Target, a MaoC family dehydratase from Chryseobacterium: MITINSFDEYSSFVGKIIGTSDWHLVDQEQINKFAEATLDYQWIHVDKQKAESEGPFKSTIAHGYLLISLIPYLWKQIADVRNVKMEINYGIENFKFGQAVPVNSLIKLQATIKSVNNLKGTVKVIVEAKLFIKDYAKPAYVGDVVFLYHFI

Starting nanobody binder, numbered sequentially along its chain: QVQLVESGGGLVQAGGSLRLSCAASGRTDSIDAMGWFRQAPGKERDIVAAIDLGDGEEYYADSVKGRFTISRDNAKNTVYLQMNSLKPEDTAVYYCNADSYDSGRFLRGQSWGQGTQVTVSS

Predicted structure:
């Protein structure tokens, strides 16, 4: 985990991979809770028997949006941004899913700083998020996360 | 349906270099990513470097960035891992991996090489 204390420190990382999260297990309980929270009960996510017998993946799979929704949690294992009076999850851009994540997969996030811009006191940061699945070369997704900061 | 043959491992002094090669044969037109994984004694196997064969995007573990370079030779269906500034903690069995794509399905098949030992002495 790295510590970032200012706009200038953040800017020094532009173009660099700044770290990876720990491995995270995506289990059926987490998938079911996300289904409940989002009202997305499609059988491929929650019906074990049907997913295993009739589905293209021979297992239930995580919602793609669950995997994106985990970014703030996984990001805090990579970077500790300090001296902040305001931080906003401002946007997500250009996400492309490369493959499904079966239940009980291990995932980890790799973060690259793409840009850091000071917009009249609001610092806009674009972080490329790559989600790896254990033992697969191709990520589950690649996309950009946009954070806004006001530093103290 | 995809066969992977690794070469280039061996014993090297700390600070030295090695170049690993992985030649793919068989159904190589279905391969959409190739990479190198390693397993150190008492550790789980983990990604070292990978390359997307479609857009050429490269991926590196934090521990090897700036020291290792993945590359490919499409004419020979071969990927390489250039390992510079080797450290004792790089000692591991290195495995080549290929992800295969089936356009009619979302499933990916995986192929693994037999592994090649890299030993970095202090």
């Amino acid at each position: 985990m790295i510590t970032i204390n200012s706009f200038d420190e953040y800017s020094s990382f532009v173009g660099k991979i700044i770290g990876t999260s720990d491995w995270h297990l995506v289990d059926q309980e987490q998938i079911n809770k996300f289904a409940e929270a989002t009202l997305d009960y499609q059988w491929i996510h929650v019906d074990k028997q049907k997913a295993e017998s009739e589905g293209p993946f021979k297992s239930t799979i995580a919602h793609g949006y669950l995997l994106i929704s985990l970014i703030p949690y996984l990001w805090k294992q990579i970077a500790d941004v300090r001296n902040v009076k305001m931080e906003i999850n401002y946007g997500i851009e250009n996400f492309k899913f490369g493959q499904a994540v079966p239940v009980n997969s291990l995932i980890k996030l790799q973060a690259t700083i793409k840009s850091v811009n000071n917009l009249k006191g609001t610092v806009k940061v674009i972080v490329e998020a790559k989600l790896f699945i254990k033992d697969y070369a191709k990520p589950a997704y690649v996309g950009d996360v946009v954070f806004l900061y006001h530093f103290i | 349906q995809v066969q992977l043959v690794e070469s280039g491992g061996g014993l090297v002094q700390a600070g030295g270099s090695l170049r690993l090669s992985c030649a793919a044969s068989g159904r190589t037109d279905s391969i959409d990513a190739m990479g190198w994984f390693r397993q150190a004694p008492g550790k789980e196997r983990d990604i070292v470097a990978a390359i997307d064969l479609g857009d050429g995007e490269e991926y590196y573990a934090d521990s090897v960035k700036g020291r290792f370079t993945i590359s490919r030779d499409n004419a020979k269906n071969t990927v390489y891992l250039q390992m510079n500034s080797l450290k004792p903690e790089d000692t591991a069995v290195y495995y080549c991996n290929a992800d295969s794509y089936d356009s009619g399905r979302f499933l990916r098949g995986q192929s693994w090489g037999q592994g090649t030992q890299v030993t970095v002495s202090s």

All structures and outcomes described here are computed predictions, unverified by measurement.

## Variant 1

Is Asp52→Asn + Leu107→Gly expected to increase the binder's affinity over the baseline, the starting design?

No; a large decrease is expected. In CDR2, Asp52 forms a salt bridge with target Lys138, which neutral asparagine cannot keep. In CDR3, Leu107 only grazes target Pro56 and Phe57, though glycine could loosen the loop. The variant has no reliable modelled pose, and either substitution may be responsible.

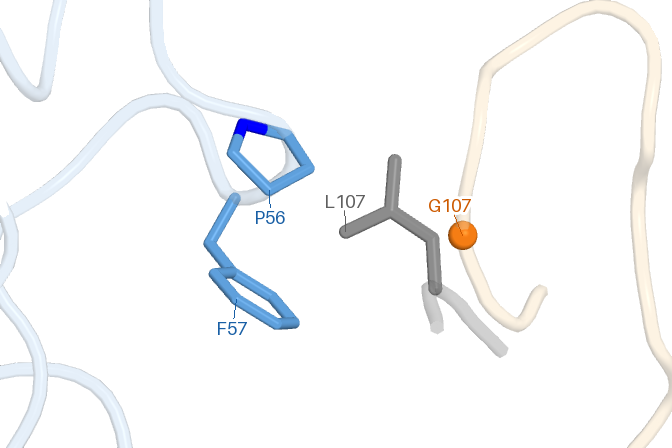
Leu107→Gly near target Pro56 and Phe57, overlaid on the baseline pose, with the old residue gray, the new one orange and the target blue. In every panel, a dashed line is a polar contact in that particular model; the discussion ignores those that don't recur across predictions.

## Variant 2

Is the Tyr59→Phe variant predicted to bind the target worse?

Yes, far worse. This CDR2 tyrosine rests against target Lys130, Phe132 and Pro139. Phenylalanine keeps the ring and drops only the hydroxyl, yet the binder can no longer be placed with confidence. The contacts do not explain this.

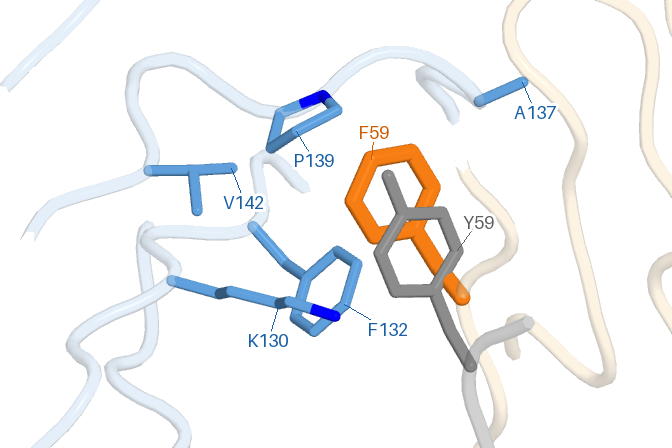
Tyr59→Phe among target Lys130, Phe132 and Pro139.

## Variant 3

True or false: compared with the baseline, Asp99→Ser + Leu107→Ile + Gln110→Lys changes predicted binding very little.

False; it deteriorates sharply. In CDR3, Asp99 hydrogen-bonds to the target backbone at Ala137 and Lys138, and binder Gln110 does so at Asp135, while Leu107 makes only glancing contact. No dependable pose emerges for the variant. Disturbed backbone bonds are a plausible cause, but no substitution is isolated.

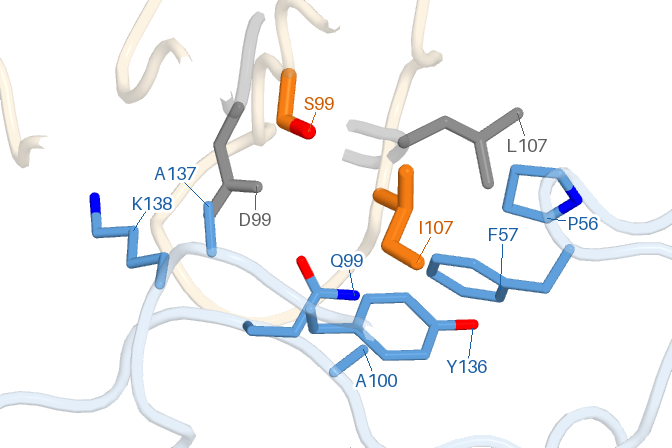
Leu107→Ile and Asp99→Ser, with target Pro56, Phe57, Ala137 and Lys138.

## Variant 4

Would the Asp99→Ser + Phe106→Asn variant be expected to bind less well than the baseline?

Yes, much weaker binding is predicted. Serine may be too short to reach the target backbone as Asp99 does, and polar asparagine replaces a CDR3 ring that lies against target Phe57. Both losses could matter, though the new pose is too uncertain to interpret.

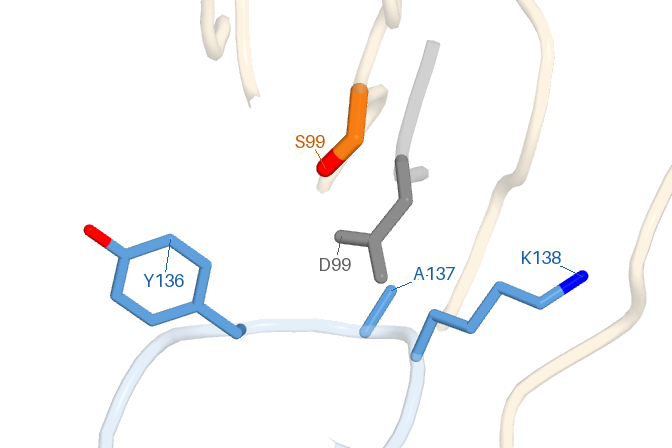
Asp99→Ser beside target Tyr136, Ala137 and Lys138.

## Variant 5

Is Glu57→Tyr + Asp99→Met expected to increase affinity?

No; a steep drop is expected. Tyrosine in CDR2 removes a negative charge near target Glu128, but also the salt bridge to target Lys130. Methionine lacks the carboxylate with which Asp99 holds the target backbone. The variant finds no convincing pose, so the losses presumably outweigh any relief of repulsion.

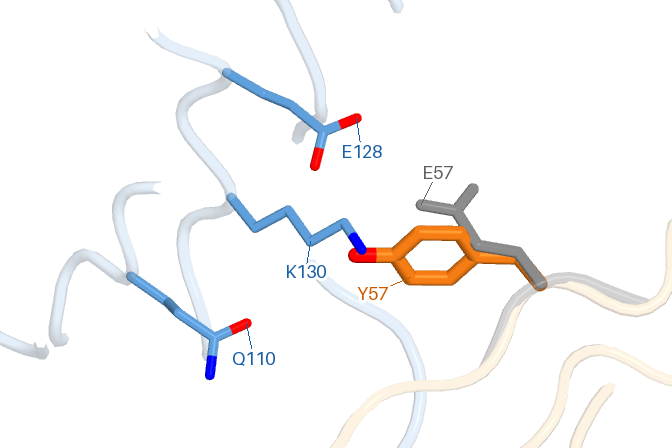
Glu57→Tyr, overlaid on the baseline pose, near target Gln110, Glu128 and Lys130.

## Variant 6

Is the Tyr59→Ile + Arg108→Ile variant predicted to bind worse?

No, better. Ile59 keeps the nonpolar contacts with target Phe132 and Pro139 while leaving Lys130. In CDR3, Arg108 touches target Gln99 but puts a positive charge near target Lys138; Ile108 has no lasting contact. Binder Tyr101 now settles against both of those residues, and the Gly104 backbone bonds to target Gln99, although binder Asp32 loses its salt bridge to Lys138.

Relieved repulsion may contribute, but neither substitution is tested alone. Both enter the baseline.

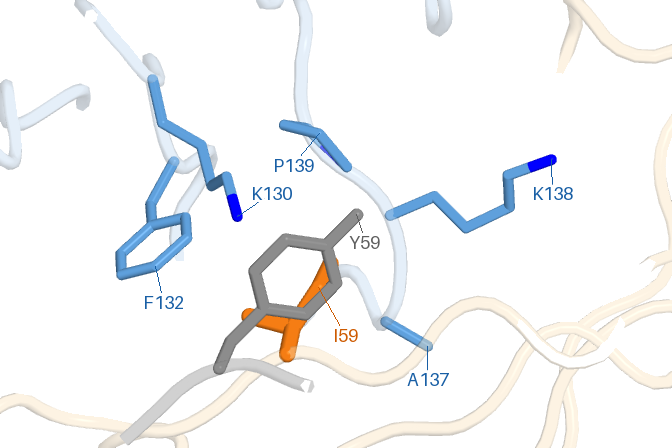
Tyr59→Ile with target Lys130, Phe132 and Pro139.

## Variant 7

True or false: Tyr101→Ile + Phe106→Ser makes little difference to modelled binding.

False; it deteriorates. Both substitutions remove CDR3 rings. Ile101 gives up the contacts with target Gln99 and Lys138, and Ser106 touches target Pro56 instead of Phe57. Binder Gly104 and Arg105 also lose hydrogen bonds to the target's Gly98–Ala100 stretch, suggesting that one or both rings help position the loop.

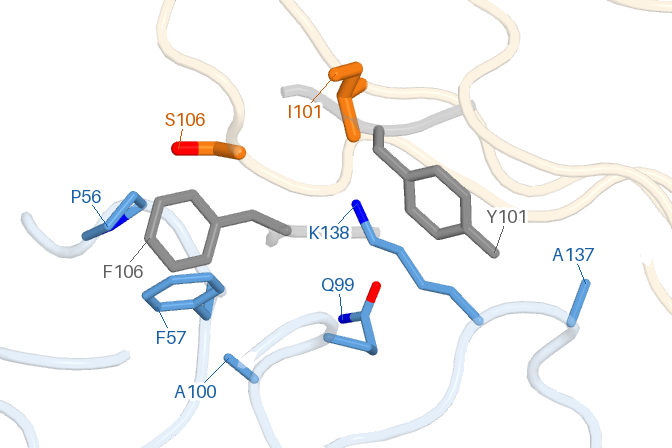
Phe106→Ser and Tyr101→Ile, with target Pro56, Phe57, Gln99 and Lys138.

## Variant 8

Would weaker binding be expected from Leu107→Lys?

Yes, far weaker binding is predicted. In this baseline, Leu107 leans on target Tyr136; with lysine, no trustworthy pose is found. A charged side chain may be hard to accommodate with the loop as it currently sits.

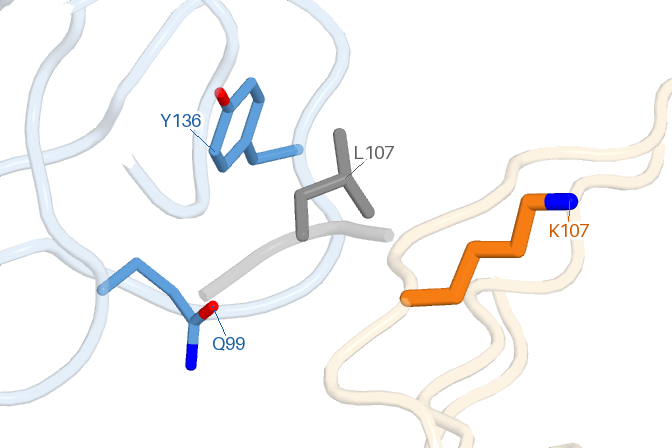
Leu107→Lys, overlaid on the baseline pose, near target Gln99 and Tyr136.

## Variant 9

Is Asn97→Asp + Leu107→His expected to raise affinity?

No; a large decrease is expected. Asn97 in CDR3 only brushes target Asp135 and Ala137, but aspartate could be repelled by Asp135. Histidine puts a more polar group where leucine meets target Tyr136. Without a reliable pose, both explanations remain tentative.

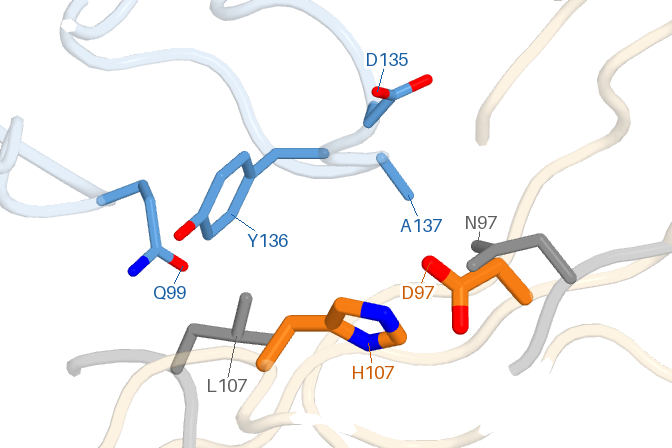
Leu107→His and Asn97→Asp near target Asp135, Tyr136 and Ala137.

## Variant 10

Is the Phe106→Trp variant predicted to bind worse?

Yes, worse. The larger ring meets target Pro56 rather than Phe57. Binder Tyr101 gains a hydrogen bond to target Gln99, but Gly104 and Arg105 lose their backbone bonds to target Gln99 and Ala100. Being aromatic is apparently not enough here; the extra bulk may displace the loop.

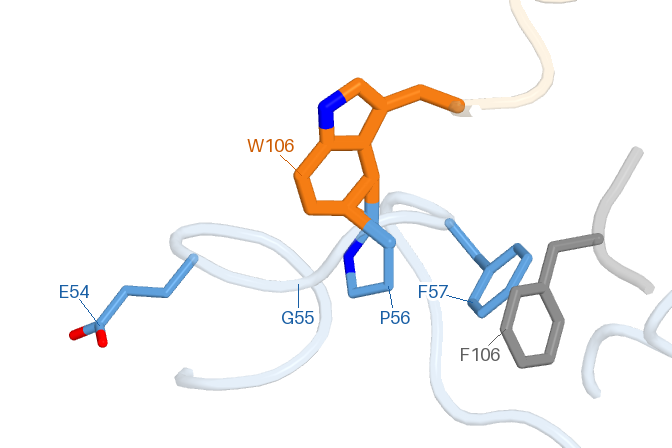
Phe106→Trp near target Pro56 and Phe57, with the baseline binder overlaid on the new pose.

## Variant 11

True or false: Asp99→Glu changes computed binding very little.

False; it improves greatly. In this baseline, Asp99 hydrogen-bonds only to the backbone of target Ala137. Glutamate reaches the backbone of Lys138 too, and nestles against target Tyr136 and Ala137. Nearby, binder Phe37 gains contact with target Ala137, and Tyr101 replaces Gly104 in bonding to target Gln99.

The charge is unchanged, so the extra methylene probably supplies useful reach. Glu99 joins the baseline.

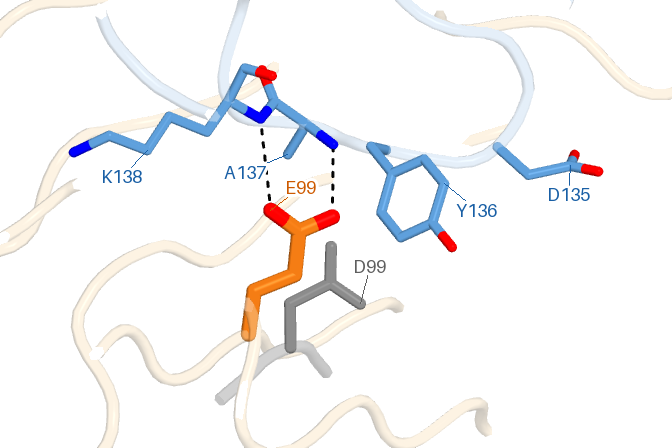
Asp99→Glu alongside target Tyr136, Ala137 and Lys138.

## Variant 12

Would Arg105→Gly + Phe106→Tyr + Leu107→Lys be expected to weaken binding?

No; better binding is predicted. Gly105 trades arginine's hydrogen bonds with target Gly98 and Ala100 for a backbone bond to Gln99. Tyr106 stays against target Phe57 and Ala100, exchanging Pro56 for Gln99. Lys107 leaves target Phe57, keeps Tyr136, and hydrogen-bonds to Gln99 and the Asp135 backbone. Elsewhere, binder Glu44 gains contact with target Trp23, while Ile47 loses target Phe132.

Leu107→Lys fares badly alone in variant 8, so its effect seems to depend on its surroundings, perhaps the new neighbors or Glu99. All three substitutions are carried forward.

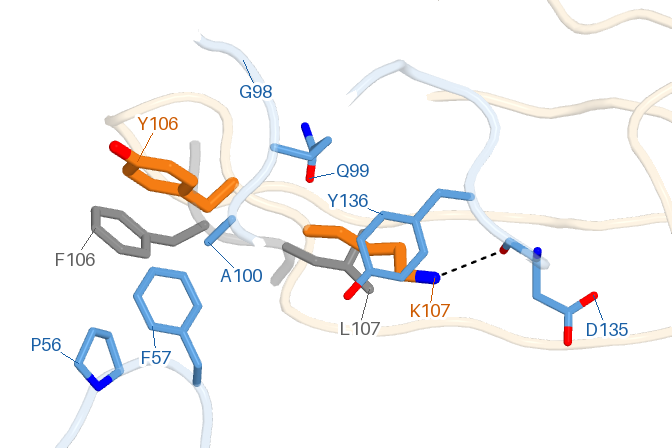
Phe106→Tyr and Leu107→Lys among target Phe57, Gln99, Ala100, Asp135 and Tyr136.

## Variant 13

Is Asp52→Asn + Tyr106→Leu expected to increase affinity?

No; a large decrease is expected. Asn52 loses the salt bridge to target Lys138 and finds no steady partner. Leu106 retains target Phe57 but not Gln99 or Ala100, and binder Gly105 shifts its backbone bond from target Gln99 to Lys138. Lost charge pairing and reduced packing may both contribute.

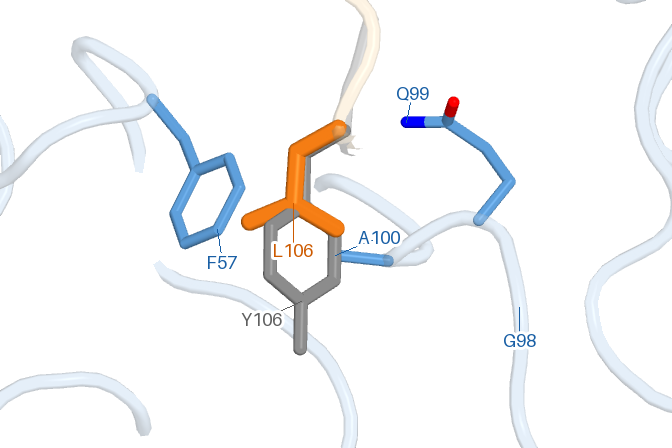
Tyr106→Leu with target Phe57, Gln99 and Ala100.

## Variant 14

Is the Ile59→Glu + Tyr106→Ala variant predicted to bind worse?

Yes, worse. Ile59 by now only skims target Ala137 and Lys138, whereas glutamate forms a salt bridge with target Lys130. Ala106 touches target Phe57 but loses Gln99 and Ala100. The new charge pair seemingly fails to make up for the missing ring.

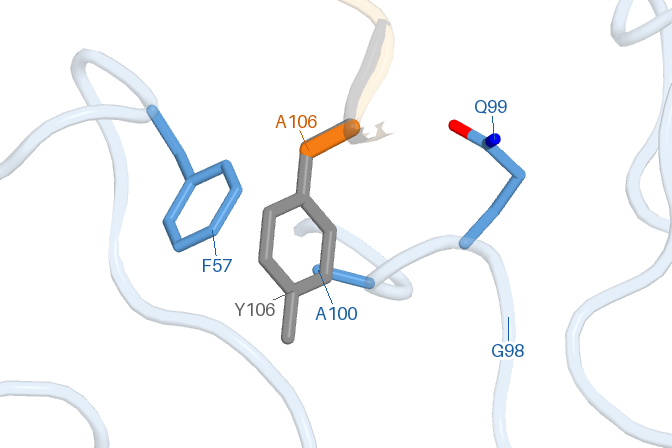
Tyr106→Ala with target Phe57, Gln99 and Ala100.

## Variant 15

True or false: Asn97→Tyr + Tyr106→Leu leaves predicted binding nearly unchanged.

False; it deteriorates severely. Asn97 has no stable target contact, and a bulky ring there might crowd the base of CDR3. Leucine again removes the ring spanning target Phe57, Gln99 and Ala100. The resulting pose is uncertain, and the two effects cannot be separated.

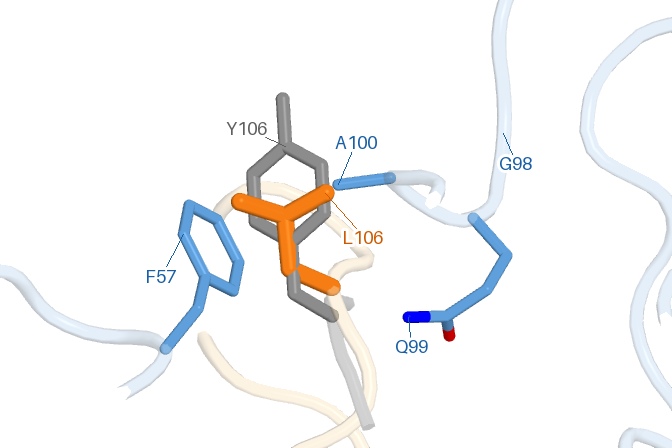
Tyr106→Leu near target Phe57, Gly98, Gln99 and Ala100.

## Variant 16

Would the Tyr101→Arg variant be expected to bind less well than the baseline?

Yes, much weaker binding is predicted. Tyr101 lies against target Lys138. Arginine keeps that contact and hydrogen-bonds to target Gln99, but brings like charges together, and binder Gly105 loses its bond to Gln99. Repulsion probably outweighs the gains, which include a restored salt bridge from binder Asp32 to Lys138.

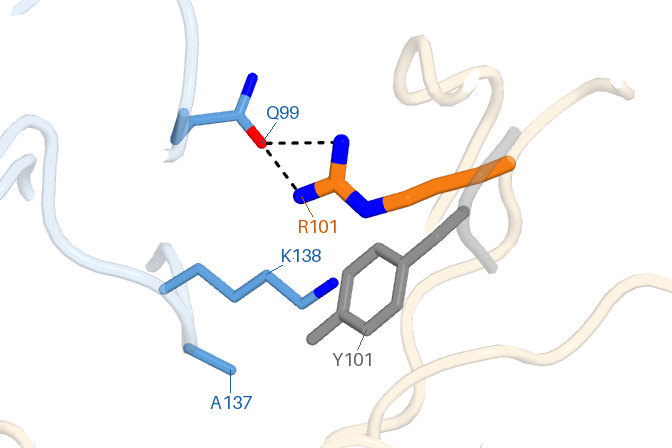
Tyr101→Arg beside target Gln99, Ala137 and Lys138.

## What the predictions favor

The best design is variant 12, predicted to bind far better than the start. It carries Tyr59→Ile + Asp99→Glu + Arg105→Gly + Phe106→Tyr + Leu107→Lys + Arg108→Ile.

Its sequence: QVQLVESGGGLVQAGGSLRLSCAASGRTDSIDAMGWFRQAPGKERDIVAAIDLGDGEEIYADSVKGRFTISRDNAKNTVYLQMNSLKPEDTAVYYCNAESYDSGGYKIGQSWGQGTQVTVSS

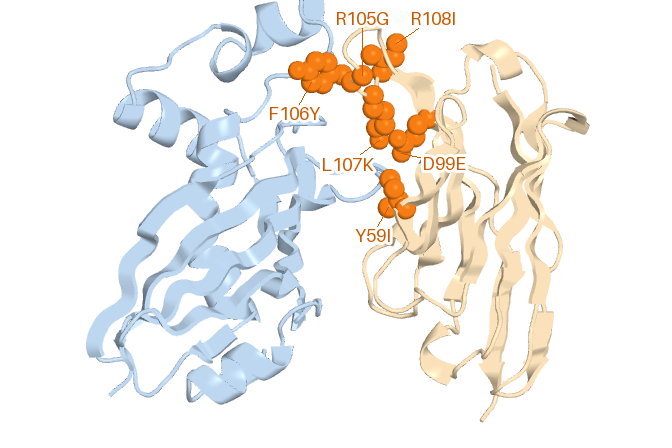
The whole final complex, with the target pale blue, the binder pale orange and side chains that differ from the start as orange spheres.

The modelled interface centers on the target's Lys134–Lys138 loop. From the binder framework, Phe37 and Trp112 rest against it, while Glu44, Arg45 and Asp46 pair with target Lys134, Asp135 and nearby Lys108, respectively. None of these framework positions is varied.

The clearest preference is for glutamate at binder position 99, where a carboxylate can reach the target backbone. Around target Lys138, the predictions favor acidic or neutral binder residues: Asp52 for a salt bridge, Tyr101 for packing, and possibly an uncharged residue at 108. At binder position 106 they favor a ring the size of phenylalanine or tyrosine against target Phe57. Ile59, Gly105 and Lys107 are supported only in combination with other substitutions.

In the binder, the predictions disfavor arginine at 101, tryptophan at 106, phenylalanine at 59, and lysine at 107 without the accompanying CDR3 changes. Removing the acid at 52 or 99, or the ring at 106, also looks costly, though each is seen only alongside another substitution.